# Designing a minibinder for a bacterial DUF4019 domain-containing protein

Target sequence: MKPVLLSLACFGLLNFLPAQAAAPDGVEKAKLAAQHWLALTDRQQYAQSWQQAAGFFKASIPQSTWVKALKTNRAPLGRLKSRQLKFSAFTKTLPKAPKGNYVLLHYRSVFERQANVTETVTTLLDKGGVWRVAGYSIQR

Starting minibinder: KIEMTLEKFWEIMKRIEDYMDRMEAKGHSFPSLGFEFDFDENRAYVVTEKQFLKLLKEVEESE

Modelled complex:
Amino acid sequence: MKPVLLSLACFGLLNFLPAQAAAPDGVEKAKLAAQHWLALTDRQQYAQSWQQAAGFFKASIPQSTWVKALKTNRAPLGRLKSRQLKFSAFTKTLPKAPKGNYVLLHYRSVFERQANVTETVTTLLDKGGVWRVAGYSIQR
Amino acid sequence: KIEMTLEKFWEIMKRIEDYMDRMEAKGHSFPSLGFEFDFDENRAYVVTEKQFLKLLKEVEESE
Repeated sequence: MKPVLLSLACFGLLNFLPAQAAAPDGVEKAKLAAQHWLALTDRQQYAQSWQQAAGFFKASIPQSTWVKALKTNRAPLGRLKSRQLKFSAFTKTLPKAPKGNYVLLHYRSVFERQANVTETVTTLLDKGGVWRVAGYSIQR
Repeated sequence: KIEMTLEKFWEIMKRIEDYMDRMEAKGHSFPSLGFEFDFDENRAYVVTEKQFLKLLKEVEESE
């Protein structure tokens, strides 16, 4: 199984707890950003998923390369049937990425043509204090 | 901090996901669990040690 598209920024995972969330709203804002972004991929709006990603992500991979990767690896899975967030993780460090504020979101997803898919979304507190997607992987 | 290879880290996270799936099939709910980790190029470090170990023990007991 080939993972979709890990940008170099997306090797890692995870978070902290209840106390939690670095700021009370930070993790929740990251979850909302990931939900909105994933909806773009579910609607096959792959160019828009690149356009709305964090600056770090856009610097790591050209839009056309990204769109092609999702057409190859996400589109064949078919329509989303369910997606459940399993856990989230906060970290300030990711391998091969600048120090920052990251929330990793780990989903179990079922698609029309593939059950038991793991989607990992990495979000970053980007310029302007806005949480944006900085990485994405699919594993079956 | 608990330290492990990235390979071991991913293995443990997979086991946690499987545990959560089994418990959710029985009606248990896991809203997002909050952990904190640090990473370098080859290793993962668990910052939230007690929470992580407690969950891992639950996983092991369920297996």

Every structure and outcome here reflects a computer model's reading of the interface, not an experimental measurement.

## Mutant 1

What does D21→P do in the binder's first helix?

Prediction: It is expected to be deleterious. Proline tends to disrupt helices, but neither this mutant nor the starting design docks convincingly, so contacts offer no explanation. The start remains the running best.

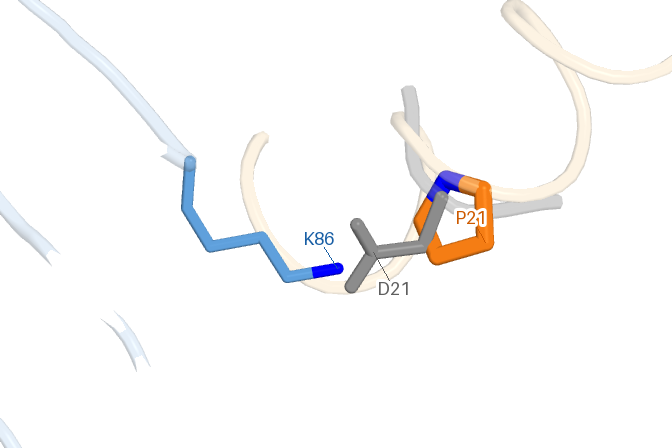
D21→P near target K86, with the old side chain gray, the new one orange and target residues blue. These views use one predicted model apiece and draw its polar contacts as dashes; the discussion ignores those that don't recur across predictions.

## Mutant 2

How does F35→Y, in the binder's second strand, compare with the start?

Prediction: The replacement is predicted to be neutral and is not kept. With or without the added hydroxyl, the binder's placement is uncertain.

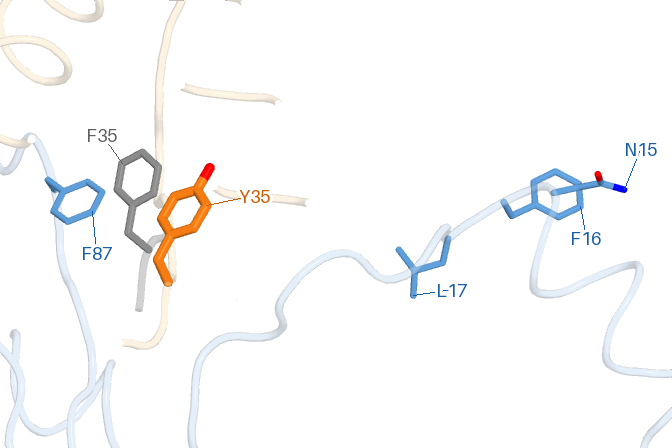
F35→Y with target N15, F16, L17 and F87.

## Mutant 3

What follows from F9→L/M13→Y in the first helix, together with F35→E?

Prediction: The mutant is inferior by the score and is dropped. It trades hydrophobic side chains for smaller or more polar ones, but with docking still unresolved, no particular contact can be blamed.

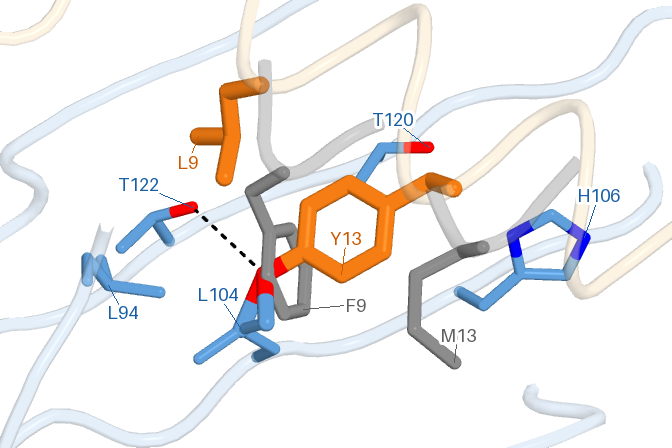
F9→L/M13→Y with target L94, L104, H106, T120 and T122.

## Mutant 4

What happens with E17→V in the first helix and G34→E/F37→L in the second strand?

Prediction: The combination is expected to enhance affinity greatly and becomes the running best. A well-defined complex emerges. Binder V17 rests against target K86 and F87, while binder E34 forms a salt bridge with target K31, though close to the like-charged E28. Binder L37 lies against target A89 and hydrogen-bonds through its backbone to F90 and T91.

Replacing a charge with valine plausibly suits the aromatic surface, and replacing glycine may steady the strand, but the individual contributions cannot be separated.

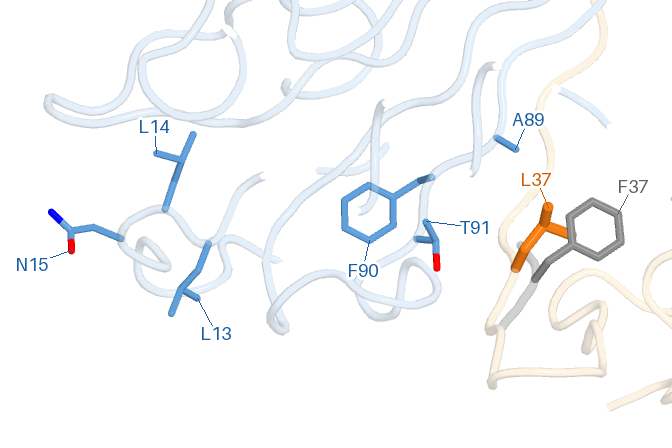
F37→L with target A89, F90 and T91.

## Mutant 5

How does the binder fare with E34→Q/D38→Q in the strand and E41→P in the following loop?

Prediction: The set is predicted to be damaging and is not adopted. Binder Q34 leans on target V27, escaping repulsion from E28 but giving up the K31 salt bridge. Binder position 38 still only grazes target T91 and T93, and 41 stays off the interface. The lost charge pair or the proline's constraint may outweigh new contacts from binder L6 and F39 to target P95 and L94.

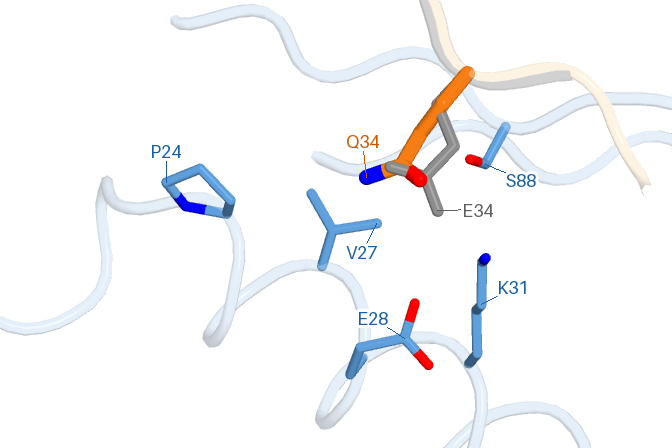
E34→Q with target V27, E28, K31 and S88.

## Mutant 6

What is the effect of S32→P, in the loop leading into the binder's second strand?

Prediction: Proline is predicted to be beneficial and joins the running best. Both residues touch target L85, so the gain may come from a stiffer loop that presents the strand for pairing.

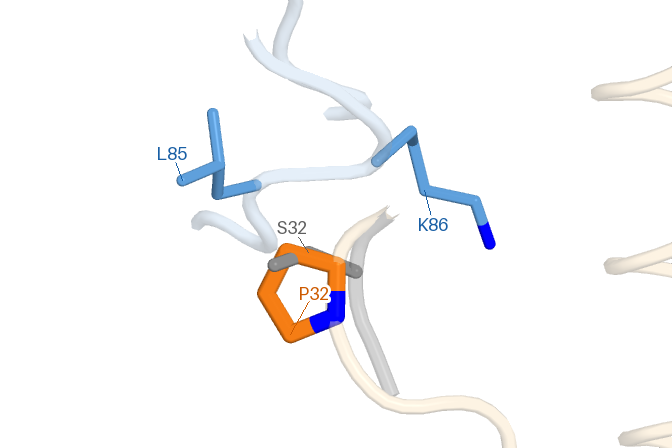
S32→P with target L85 and K86.

## Mutant 7

What does K1→G/F35→Y do to this design?

Prediction: The pair is far superior by the score, and both replacements carry forward. Binder position 1 has no lasting contact before or after. Binder Y35, like phenylalanine, covers target F87 and A89 and pairs its backbone with S88 and F90.

The differences lie elsewhere. Binder F9 reaches target F87, and binder V17 and D21 settle against target R108. Meanwhile binder W10, E24 and L33 release target L104, Q84 and F87, respectively. The helix may be better seated, but neither replacement can be credited alone.

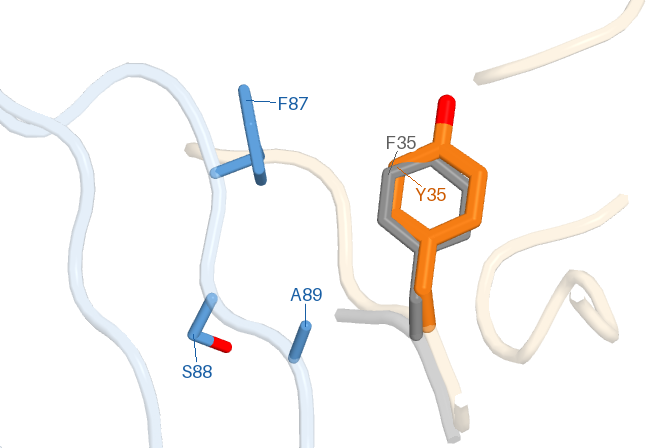
F35→Y with target F87, S88 and A89.

## Mutant 8

What comes of F9→L/M13→F in the helix, with L37→I in the strand?

Prediction: A large reduction in affinity is expected, so the running best stands. Binder F13 and I37 preserve their predecessors' contacts, but L9 no longer reaches target F87. Binder W10 also leaves that ring, and binder D21 stops resting on target R108. Poorer enclosure of F87 is a plausible cause, though any of the replacements could contribute.

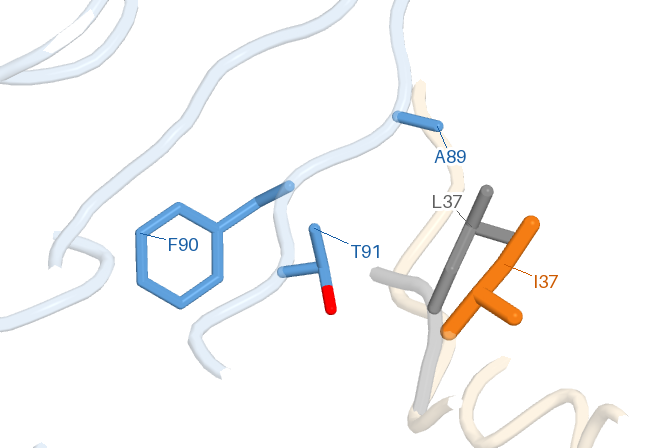
L37→I with target A89, F90 and T91.

## Mutant 9

How does Y35→I affect the pairing strand?

Prediction: It is predicted to be tolerated, with no clear gain, so tyrosine stays. Isoleucine loses target F87 but retains the A89 contact and the backbone bonds to S88 and F90. A hydrophobic residue that favors strands apparently suffices here.

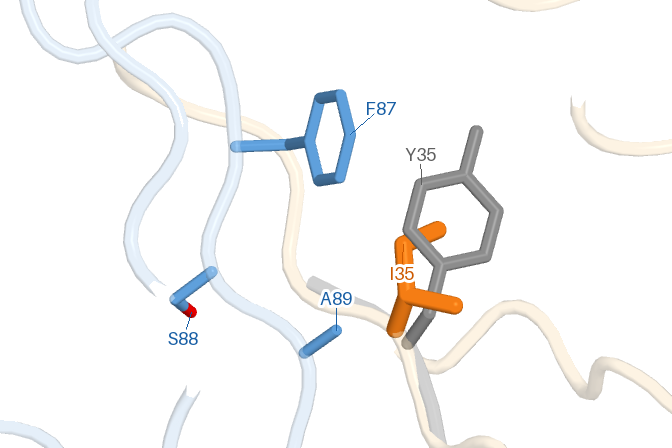
Y35→I with target F87, S88 and A89.

## Mutant 10

What results from F9→Y in the helix and L33→F at the start of the strand?

Prediction: The pair is predicted to be strongly deleterious and is discarded. Binder Y9 leaves target F87 and merely brushes L104 and H106. Binder F33 moves onto F87, keeping its backbone pairing with target S88 but not K86.

The binder repositions: its W10 trades target F87 for L104 and T120, its L6 gains P95, and its P32 and D40 lose L85 and T93. The new ring at 33 may crowd the helix away from F87.

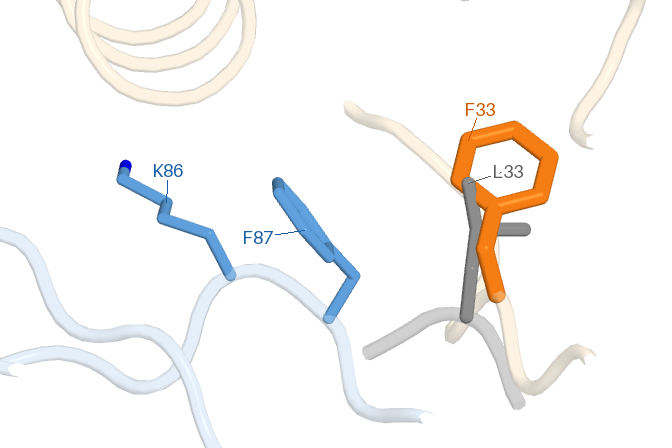
L33→F with target K86 and F87.

## Mutant 11

What about F9→M, combined with F39→L in the loop after the strand?

Prediction: This mutant is far inferior by the score and is set aside. Binder M9 loses target F87. Binder F39 had nestled among target T91, T93, L94 and P95, whereas leucine keeps only the backbone bond to T93. The binder moves, and its V17 and D40 lose target R108 and T93. Both sites probably benefit from a broad ring.

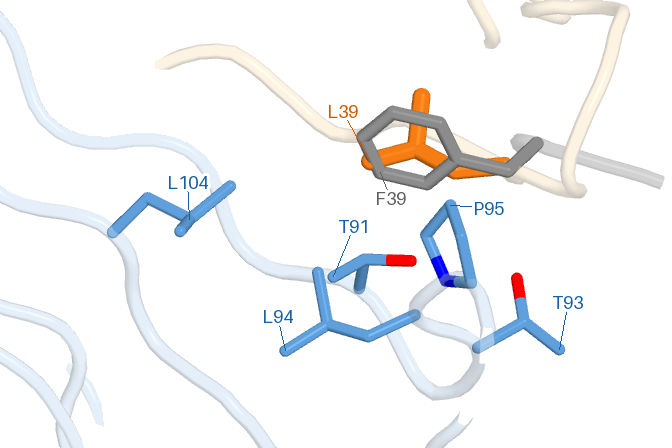
F39→L with target T91, T93, L94 and P95.

## Mutant 12

How does P32→L compare with the running best?

Prediction: Leucine is expected to reduce affinity sharply, and proline is retained. It keeps target L85 and adds F87, but the binder shifts, and its F9, V17 and M20 lose target F87, R108 and K86, respectively. Since serine also trails proline, backbone shape probably matters more here than contact area.

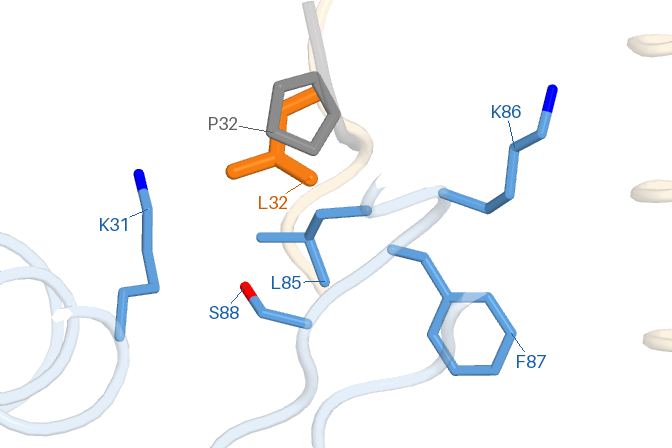
P32→L with target K31, L85, K86 and F87.

## Mutant 13

What do M20→F in the helix and E36→K/L37→F in the strand do together?

Prediction: They are predicted to be severely damaging and are not carried forward. Binder M20, E36 and L37 had rested on target K86, F90 and A89, respectively, but the mutant has no reliable docking position. Added bulk or the reversed charge could be responsible. Phenylalanine at 37 also occurs in the earlier, poorly docked designs, though it is never tested alone.

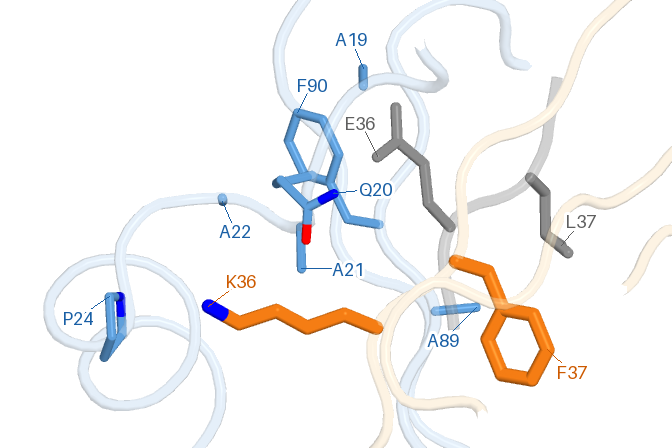
E36→K/L37→F with target A89, F90 and the A19–A22 stretch.

## Mutant 14

What is the outcome of F39→H in the binder's loop?

Prediction: Histidine is expected to reduce affinity greatly, so phenylalanine stays. The new ring hydrogen-bonds with target T91 and T93 and still touches T93, but abandons L94 and P95. The binder changes position, and its V17 leaves target R108. Polar bonds apparently cannot make up for the lost hydrophobic cover.

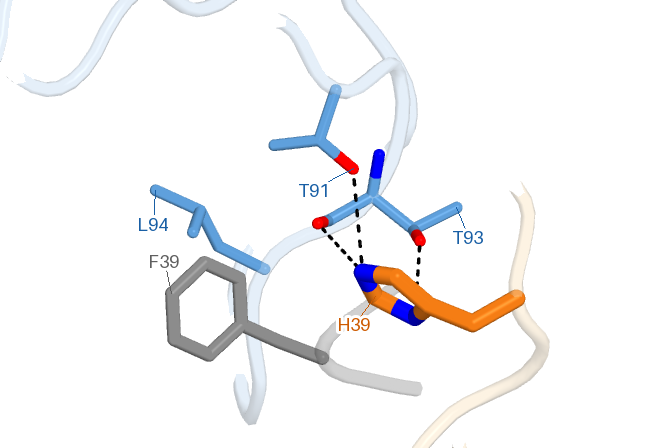
F39→H with target T91, T93 and L94.

## Mutant 15

What happens when E34→D shortens the strand's acidic side chain?

Prediction: The replacement is predicted to be highly deleterious and is left out. In the running best, binder E34 sits near target E28 and no longer bridges to K31. Aspartate, still near E28, restores that bridge and hydrogen-bonds to target S88. Yet binder F9, V17 and D40 lose target F87, R108 and T93. Its shorter reach and lower strand propensity may strain the wider fit.

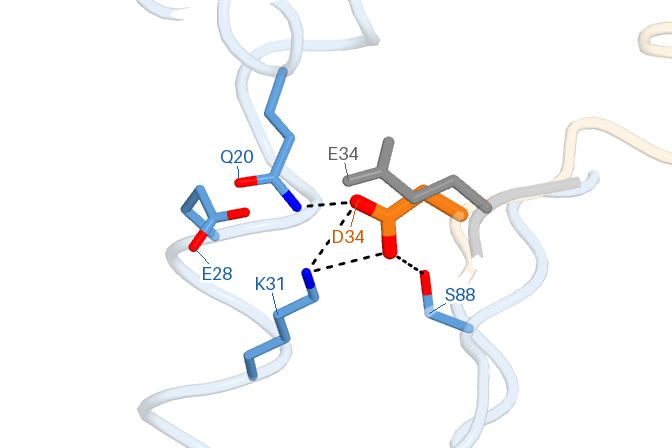
E34→D with target E28, K31 and S88.

## Mutant 16

What does V47→F do in a binder loop away from the interface?

Prediction: It is far inferior by the score, and valine is kept. Neither residue stably touches the target. Binder W10, L33 and E34 gain target L104, F87 and K31, while binder F9 and D40 lose target F87 and T93. The larger ring may disturb the binder's own fold.

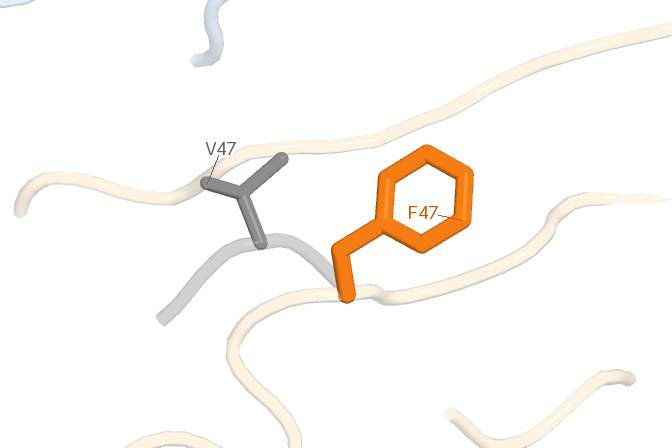
V47→F, with no target residue near enough to draw.

## What the target wants

The best design is mutant 7, carrying K1→G/E17→V/S32→P/G34→E/F35→Y/F37→L. It is far superior to the start by the score, with a confidently modelled interface.

Final sequence: GIEMTLEKFWEIMKRIVDYMDRMEAKGHSFPPLEYELDFDENRAYVVTEKQFLKLLKEVEESE

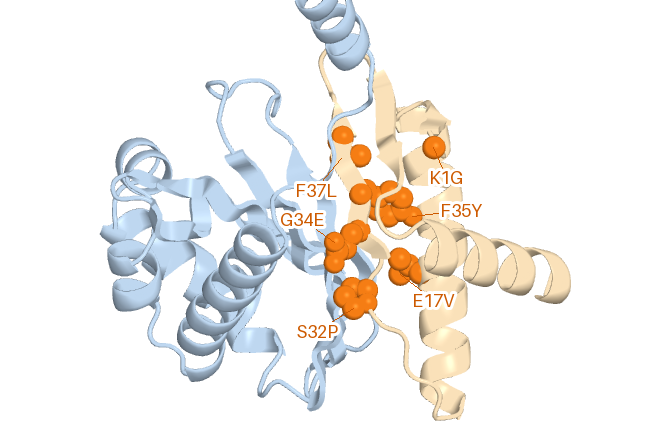
The final complex, with the target pale blue, the binder pale orange and side chains that differ from the start as orange spheres.

The predictions favor a binder strand whose backbone, at positions 33, 35 and 37, pairs along target K86–T91. They favor proline at 32 leading into it, glutamate over aspartate at 34, and tyrosine or isoleucine at 35 with leucine at 37 over target A89. At the far end, binder F39 supplies a nonpolar ring against target L94 and P95.

On the binder's helix, the favored arrangement gathers hydrophobic F9, W10, M13 and V17 around target F87, with M20 against K86. Acidic binder D18, D21 and E24 complement target R108 and K86, although their charges are not cleanly tested.

The predictions disfavor leucine at 32, histidine at 39 and a bulky ring at 47, as well as combinations that replace F9 or put phenylalanine at 33 or 37. Above all, they disfavor gaining a local salt bridge or hydrogen bond at the expense of hydrophobic contact across the interface.